A binder for this site must cover nonpolar side chains on neighbouring helices while accommodating the acidic and basic groups around them, which resist being pulled out of water. The target is an SCP2 sterol-binding domain-containing protein from Nocardia, and the binder is a nanobody. All structures and binding effects here come from computation, not measurement.

Target sequence: MTRTLVLHAIFAEMPLRLLGDRVSGVESVVCWRIGQPQQVWTVTVAGAACTVHEGNSTVRPTVTLELETVPFLRMIAGQVGGMALMTTGRLRIKGSLTAARKIEDWFARD

Starting nanobody: DVQLQASGGGSVQAGGSLRLSCVASQNIDSFIGLGWYRQVPGSQRERVALILADITFYAGSVEGRFTISRDNAKNSIYLQMNNLKPEDSAVYYCRASLFGRYWGQGTQVTVSS

Computed backbone of the complex, before any changes:
Amino acid sequence: MTRTLVLHAIFAEMPLRLLGDRVSGVESVVCWRIGQPQQVWTVTVAGAACTVHEGNSTVRPTVTLELETVPFLRMIAGQVGGMALMTTGRLRIKGSLTAARKIEDWFARD
Amino acid sequence: DVQLQASGGGSVQAGGSLRLSCVASQNIDSFIGLGWYRQVPGSQRERVALILADITFYAGSVEGRFTISRDNAKNSIYLQMNNLKPEDSAVYYCRASLFGRYWGQGTQVTVSS
Repeated sequence: MTRTLVLHAIFAEMPLRLLGDRVSGVESVVCWRIGQPQQVWTVTVAGAACTVHEGNSTVRPTVTLELETVPFLRMIAGQVGGMALMTTGRLRIKGSLTAARKIEDWFARD
Repeated sequence: DVQLQASGGGSVQAGGSLRLSCVASQNIDSFIGLGWYRQVPGSQRERVALILADITFYAGSVEGRFTISRDNAKNSIYLQMNNLKPEDSAVYYCRASLFGRYWGQGTQVTVSS
């Protein structure tokens, strides 16, 4: 499976994680910009609802997360944390850092 | 969820080897998150190995000793466990999803000092 197809599959599975575990999301719009050329994914969390679509948000995102594909896959796999990626310059965060910290909990446990 | 059946566990002395097998009920060619997990009573389940796209990932405690592999023709994934230690004793599970909740039956690995 190509890395592009794996990104599609990961984002398609994200609502399953949020709904099933009732992980705390902020009421927020989270934009992911991954790889070169960039794939853009928007995750919207409102109450118990989570939606995911490919492309930019139609509203101003609460936070935008930008990183390359391999660092993203390593983060999803739990091999590296978001803070470590940020301090080494591999993850760029624009917007709410408080929202970004809450999103990291999505990957820390099942 | 894809049903998966883990097998190949057993008792072995420290320093020994075991190979775990997991057979899927469906074709695994297109699955993401082919992985092996382990759990001891009273602890959270820990992922020990994962295939994601063309990249393999290992927990630090098993890196260099365990090898995950797949055989699409047999709808199987494997975990080769070498240089086993008593702390590797656990029930081992396989999974074919990053975020799915189905675990199926595991296989017990017991390593004696």

Numbering runs sequentially along each chain, without an antibody scheme. Every swap is in the nanobody, and each step is compared with the baseline, the best design so far.

Step 1 makes p.Phe57Tyr in CDR2 and p.Leu98Val in CDR3. Phe57 rests on the target's Leu73, Arg74, Ala77 and Gln79, and Leu98 on its Ile10. The variant ranks lower. It has no reliable pose, so the added hydroxyl and the shorter side chain both remain suspects.

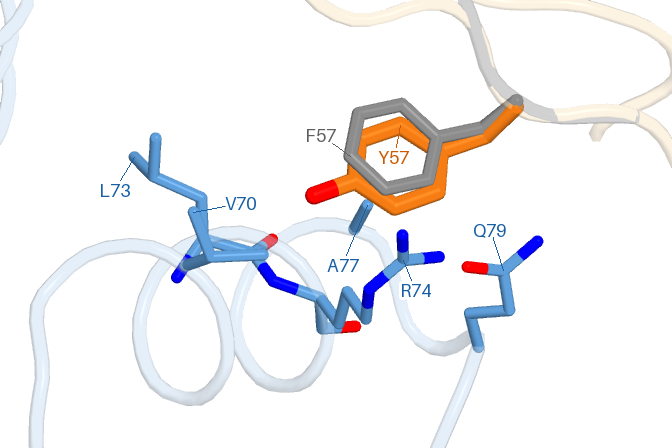
The p.Phe57Tyr swap is overlaid on the earlier pose near Leu73, Arg74 and Ala77, with the old side chain gray, the new one orange and target residues blue. The close-ups each come from a single predicted structure, whose polar contacts are dashed; the text counts only contacts that most of the models share.

Step 2 combines p.Ile55Val, p.Phe57Met, p.Leu98Ser and p.Arg101Ser. Ile55, in CDR2, contacts target Val70, Arg101 in CDR3 grazes target Leu16 and Gly20, and the other two sit as before. The predicted effect is negative. Docking is uncertain, though trimming nonpolar surface at 55 and 98 may contribute.

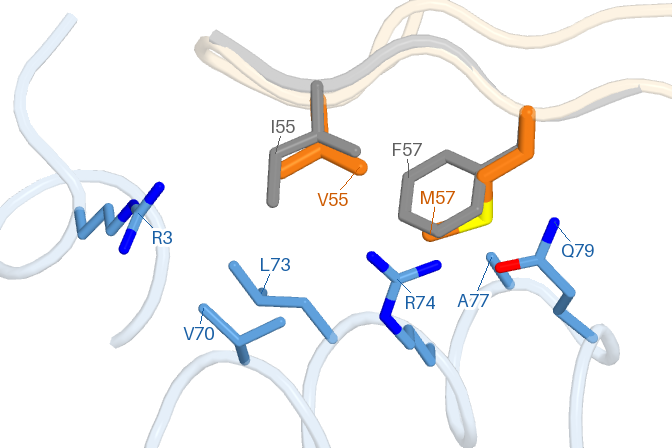
The p.Phe57Met and p.Ile55Val swaps are overlaid on the earlier pose near target Val70, Leu73 and Arg74.

Step 3 pairs p.Phe57Met, on the patch around target Ala77, with p.Ser97Thr, replacing a CDR3 hydrogen bond partner of target Glu13. This is a predicted gain, and both swaps enter the baseline. Met57 lies against target Arg74, Ala77 and Gln79, Ile55 now reaches target Leu73, and Thr97 has no lasting contact. Flexible methionine may let CDR2 settle better, but neither swap is isolated.

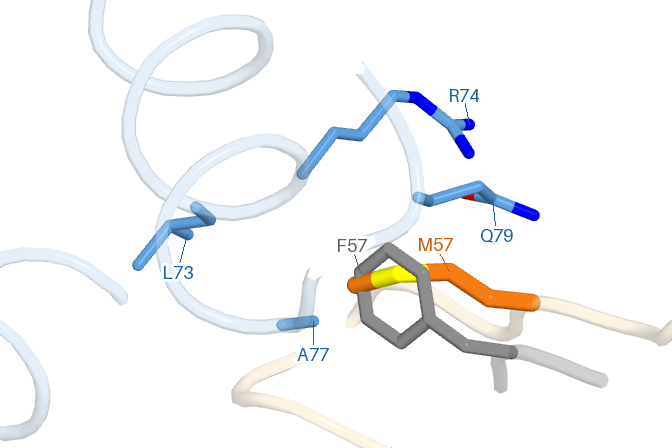
The p.Phe57Met swap is shown with target Leu73, Arg74, Ala77 and Gln79.

Step 4 brings p.Ser30Asn and p.Ile32Asp to CDR1, and p.Leu50Ser and p.Leu52Ile to CDR2. Ile32 covers the target's Met1, Val6, Ala9 and Ile10, and Leu52 its Val6 and Leu73, while Ser30 and Leu50 only brush its Met1 and Ala77, respectively. A large predicted loss follows, without a dependable pose. Burying aspartate against nonpolar groups is one plausible cost.

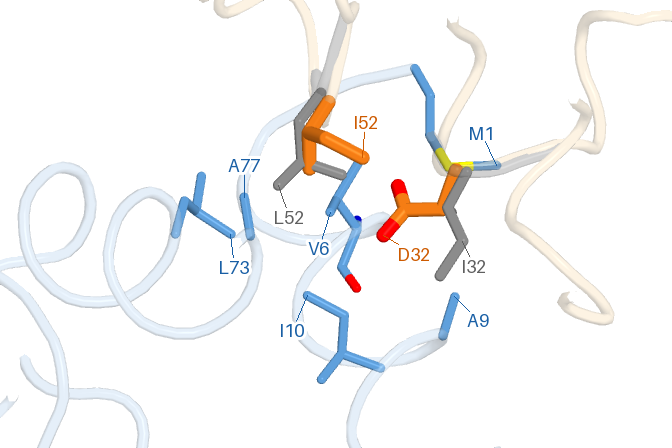
The p.Ile32Asp and p.Leu52Ile swaps are overlaid on the earlier pose near target Val6, Ile10 and Leu73.

In step 5, p.Phe99Gly removes a CDR3 ring that lies against target Ile10, Glu13 and Arg17. The swap is predicted to be neutral and is not kept. Glycine makes no steady contact, suggesting that the ring contributes little in this baseline.

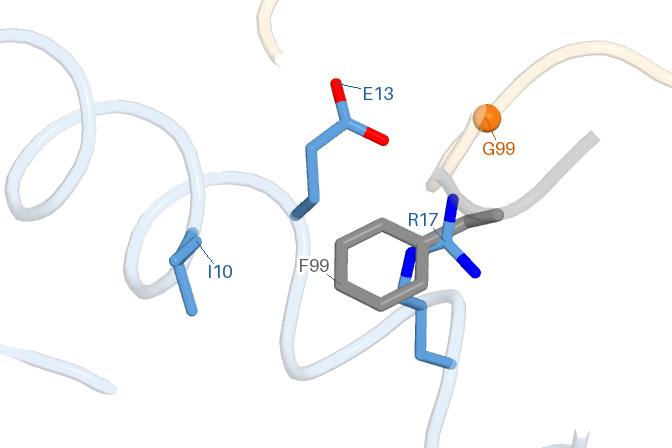
The p.Phe99Gly swap is shown with target Ile10, Glu13 and Arg17.

Step 6 makes p.Ile32Asp, p.Asp54Tyr, p.Tyr58Phe and p.Phe99Leu. Ile32 and Phe99 sit as just described; in CDR2, Asp54 forms a salt bridge with target Arg3, and the Tyr58 backbone hydrogen-bonds to target Gln79. The design ranks far lower and cannot be placed confidently. Charge at 32 and the loss of Arg3's partner could both matter.

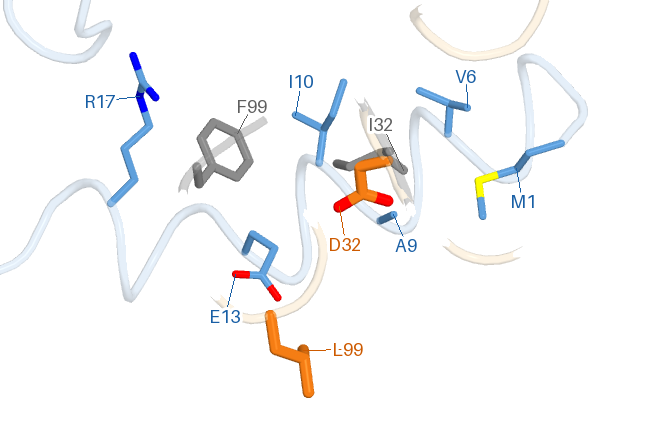
The p.Ile32Asp and p.Phe99Leu swaps are overlaid on the earlier pose near target Val6, Ile10 and Glu13.

Step 7 uses p.Ile32Phe and p.Leu52Phe to enlarge two side chains that both touch target Val6. The predicted effect is strongly negative. No trustworthy pose emerges; perhaps the rings crowd this surface despite being nonpolar.

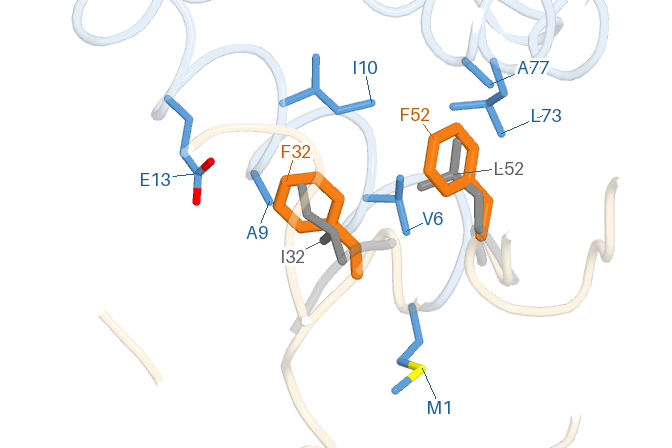
The p.Ile32Phe and p.Leu52Phe swaps are shown with target Val6, Ile10 and Leu73.

Step 8 joins p.Met57Ile, at the contact with target Arg74, Ala77 and Gln79, to p.Arg95Gln, replacing CDR3's salt bridge partner for target Asp110. The pair is predicted to be highly deleterious. With docking unresolved, either branching near the backbone at 57 or the missing charge might be responsible.

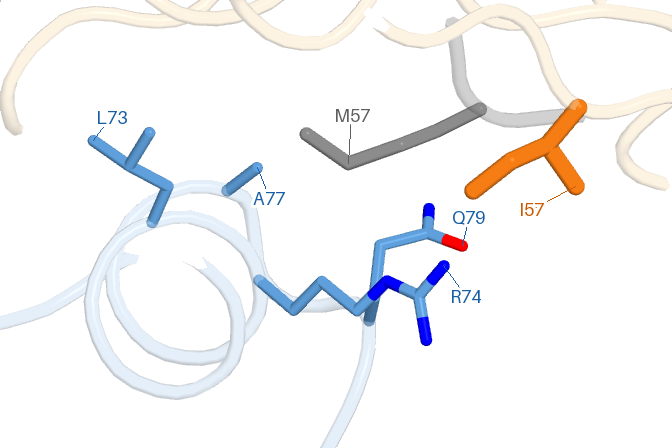
The p.Met57Ile swap is shown with target Arg74, Ala77 and Gln79.

Step 9 makes p.Leu52Ile and p.Phe99Glu. Leu52 touches the target's Val6 and Leu73, and Phe99 its Ile10, Glu13 and Arg17. The result ranks much lower, with no settled pose. Since glycine is tolerated at 99, repulsion from Glu13 or a poorly fitting Ile52 seems likelier than loss of the ring.

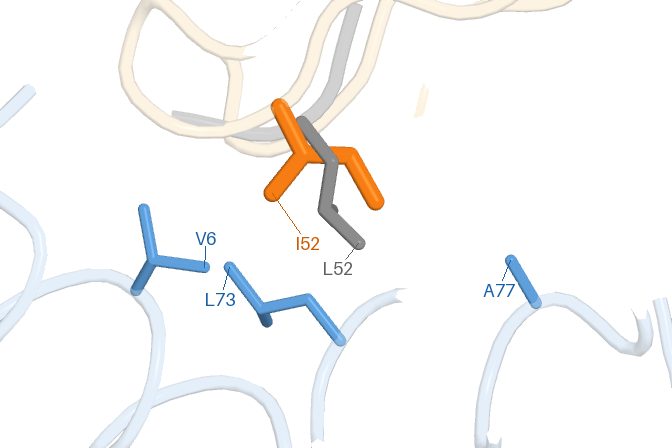
The p.Leu52Ile swap is shown with target Val6, Leu73 and Ala77.

Step 10 tests p.Met57Asp alone, where methionine meets target Arg74, Ala77 and Gln79. The outcome is a predicted loss, and the pose is uncertain. Despite the nearby arginine, this position probably needs nonpolar packing more than an opposite charge.

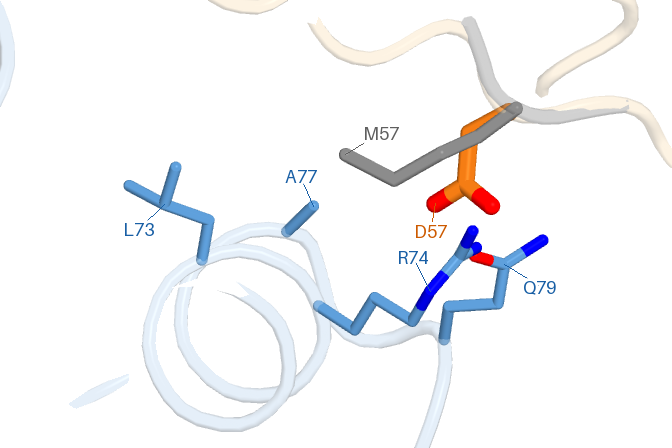
The p.Met57Asp swap is overlaid on the earlier pose near target Leu73, Arg74 and Ala77.

In step 11, p.Thr97Arg replaces a residue with no stable target contact. It ranks far higher and joins the baseline. Arg97 forms a salt bridge with target Glu13, which Phe99 no longer lies against. Target Asp110 also gains a hydrogen bond from binder Tyr37, a salt bridge from framework Arg47 and contact with Leu98. The long cationic side chain likely reaches an acid that threonine cannot, helping to reseat the surrounding residues.

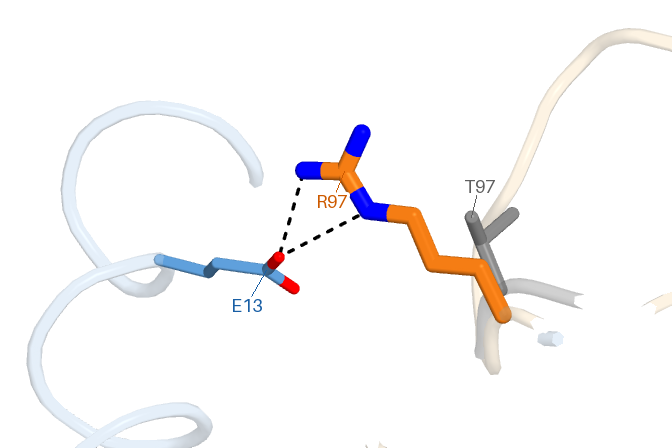
The p.Thr97Arg swap is shown with target Glu13.

Step 12, p.Leu98Glu, alters the residue now resting on target Asp110. The predicted loss is large. Glu98 finds no steady partner, Tyr37 and Arg47 release Asp110, and Arg97 sits close to the like-charged target Arg17. An added acid probably repels this acidic region.

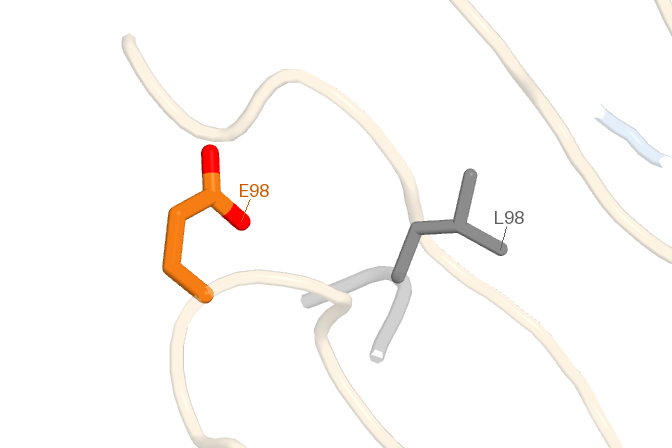
The p.Leu98Glu swap is shown with the old binder overlaid on the new pose and no target residue near enough to draw.

Step 13, p.Ile55Asn, changes the side chain covering target Val70 and Leu73. It is predicted to be strongly deleterious, and no convincing pose remains. Asparagine is similar in size but polar, so nonpolar character appears to matter here.

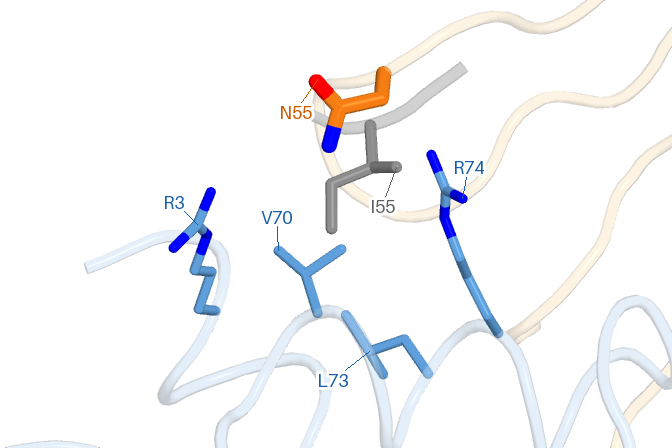
The p.Ile55Asn swap is shown with target Arg3, Val70, Leu73 and Arg74.

Step 14 combines p.Arg95Ser and p.Phe99Leu. Arg95 pairs with target Asp110, while Phe99 now contacts target Arg17, Ile76, Arg109 and Asp110. The variant ranks lower. Ser95 has no lasting partner, Leu99 moves to target Glu13, and Asp110 gains Arg97 but loses Tyr37, Arg47 and Leu98. The rearranged network apparently falls short, though either swap could be the cause.

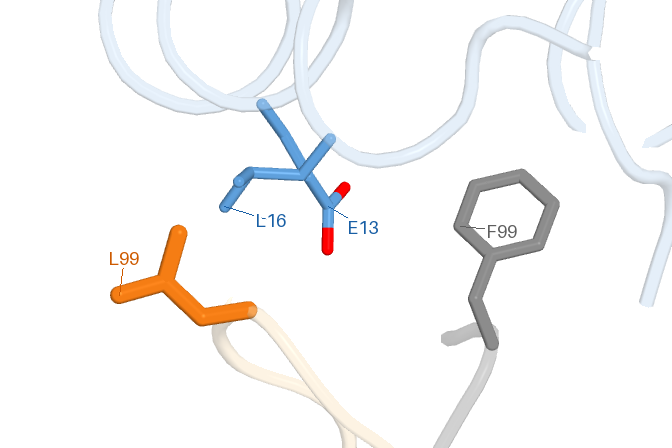
The p.Phe99Leu swap is shown near target Glu13 and Leu16, with the old binder overlaid on the new pose.

Step 15 makes p.Ser30Gln, p.Leu52Met, p.Thr56Pro and p.Leu98Gly. Ser30 and Thr56 graze target Met1 and Arg74, respectively; Leu52 lies on target Val6 and Leu73, and Leu98 on Asp110. The predicted effect is positive, and all four are carried forward. The new residues touch the target only lightly, but Met57 gains target Leu73, Ile55 gains Arg3, and binder Asp29 hydrogen-bonds to the Met1 backbone, while some other contacts lapse. Proline's stiffness and glycine's freedom may reshape the loops, although the contacts single out no swap.

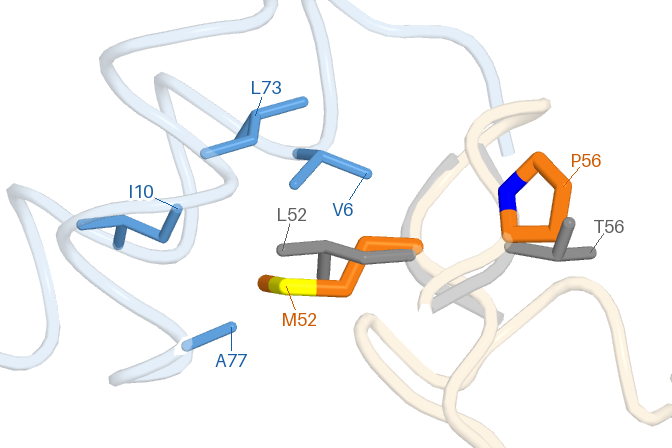
The p.Leu52Met and p.Thr56Pro swaps are shown with target Val6, Ile10, Leu73 and Ala77.

Step 16 pairs p.Gln30Ser, at a glancing contact with target Met1, with p.Met57Val, where methionine spans target Leu73, Arg74, Ala77 and Gln79. A steep predicted loss results. Val57 keeps only Ala77 and Gln79, and Tyr58 loses its backbone hydrogen bond. Ser30 still grazes Met1, so valine's short reach is the likelier cause.

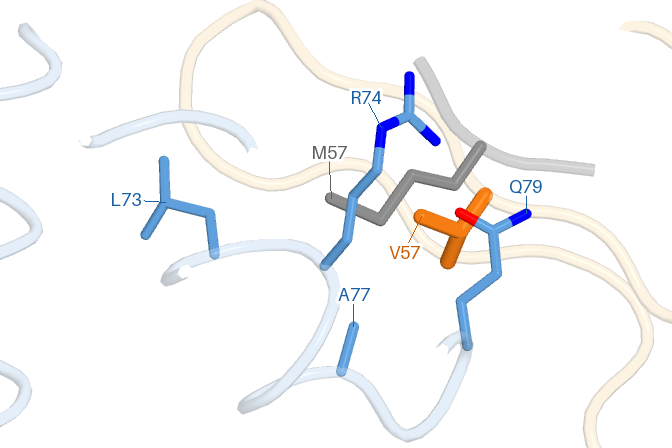
The p.Met57Val swap is shown with target Leu73, Arg74, Ala77 and Gln79.

Step 17 rewrites CDR2 with p.Asp54Glu, p.Pro56Ile, p.Met57Tyr and p.Tyr58Asp. Asp54 pairs with target Arg3, Pro56 brushes Arg74, Met57 covers its usual patch, and the Tyr58 backbone bonds to Gln79. This design ranks far lower. Without a credible pose, the loss cannot be traced to any one swap.

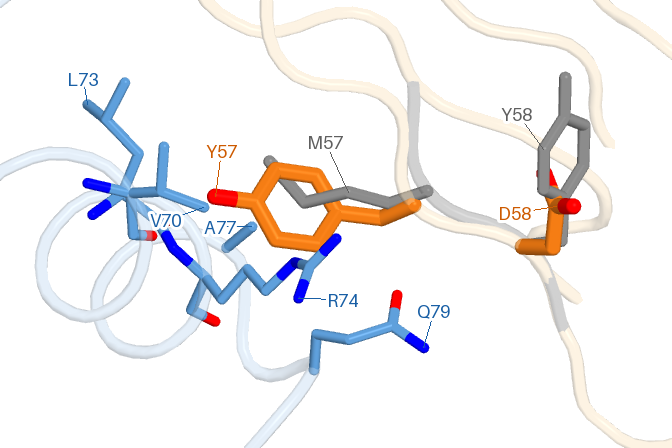
The p.Met57Tyr and p.Tyr58Asp swaps are overlaid on the earlier pose near target Arg74, Ala77 and Gln79.

Step 18 makes p.Met52Leu, p.Tyr58Ile, p.Arg97Lys and p.Arg101Ser. Met52 skims the target around Val6 and Leu73, the Tyr58 backbone bonds to Gln79, and both arginines now bridge target Glu13 and Asp110. The predicted effect is sharply negative. Leu52 packs against Val6 and Leu73 and Ile58 retains the backbone bond, but neither Lys97 nor Ser101 holds a partner. The lost salt bridges are the probable cost, and lysine may lack the broad hydrogen-bonding tip needed to span both acids.

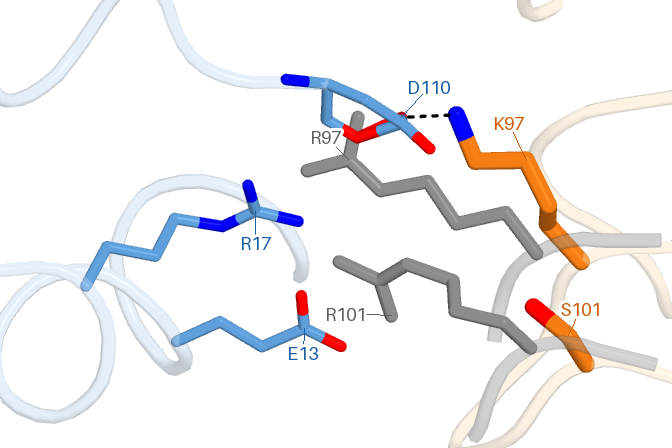
The p.Arg97Lys and p.Arg101Ser swaps are shown with target Glu13, Arg17 and Asp110.

Step 19, p.Met57Ala, truncates the side chain lying across target Leu73, Arg74, Ala77 and Gln79. It is predicted to be very deleterious. Ala57 reaches only Gln79, and although Met52 settles onto target Leu73 and Ile76, Arg95 and Arg101 lose Asp110. Methionine's length seems to support the pose well beyond its own patch.

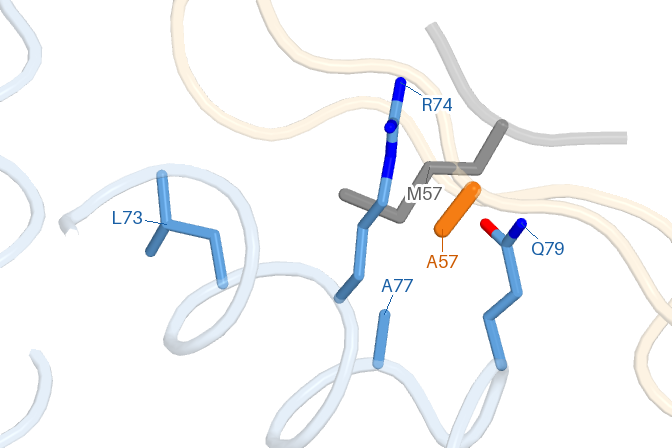
The p.Met57Ala swap is shown with target Leu73, Arg74, Ala77 and Gln79.

The best design is the baseline from step 15, which ranks far higher than the start and has a confidently predicted interface. Its net swaps are p.Ser30Gln, p.Leu52Met, p.Thr56Pro, p.Phe57Met, p.Ser97Arg and p.Leu98Gly.

Final nanobody: DVQLQASGGGSVQAGGSLRLSCVASQNIDQFIGLGWYRQVPGSQRERVALIMADIPMYAGSVEGRFTISRDNAKNSIYLQMNNLKPEDSAVYYCRARGFGRYWGQGTQVTVSS

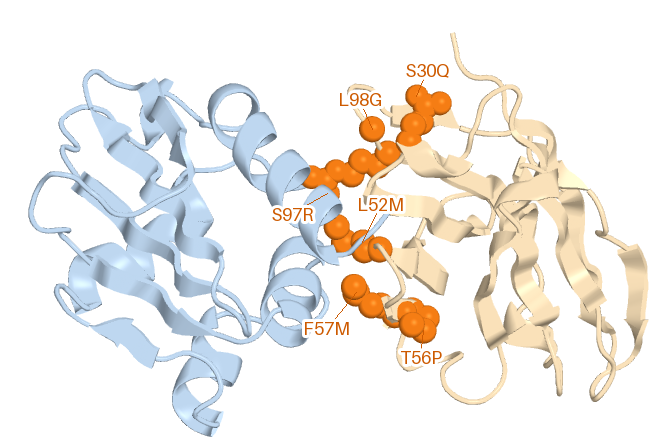
The final complex shows the target in pale blue and the binder in pale orange, with side chains that differ from the start as orange spheres.

Against this target, the predictions favor nonpolar packing in CDR2 together with positive charge in CDR3. Binder position 57 wants a long, flexible side chain such as methionine across target Leu73, Arg74, Ala77 and Gln79, and 55 wants a nonpolar one such as isoleucine against Val70. Arginine at 97 has the clearest support, engaging target Glu13 and Asp110 alongside Arg101, with Arg95 also pairing with Asp110. Ile32 on target Met1 and Asp54 opposite target Arg3 are worth keeping, though neither is tested alone. The predictions argue against short or acidic residues at 57, asparagine at 55 and an acid at 98. Less certainly, because the evidence comes from combined swaps, they also disfavor charge at 32, rings at 32 and 52, and removal of the CDR3 arginines.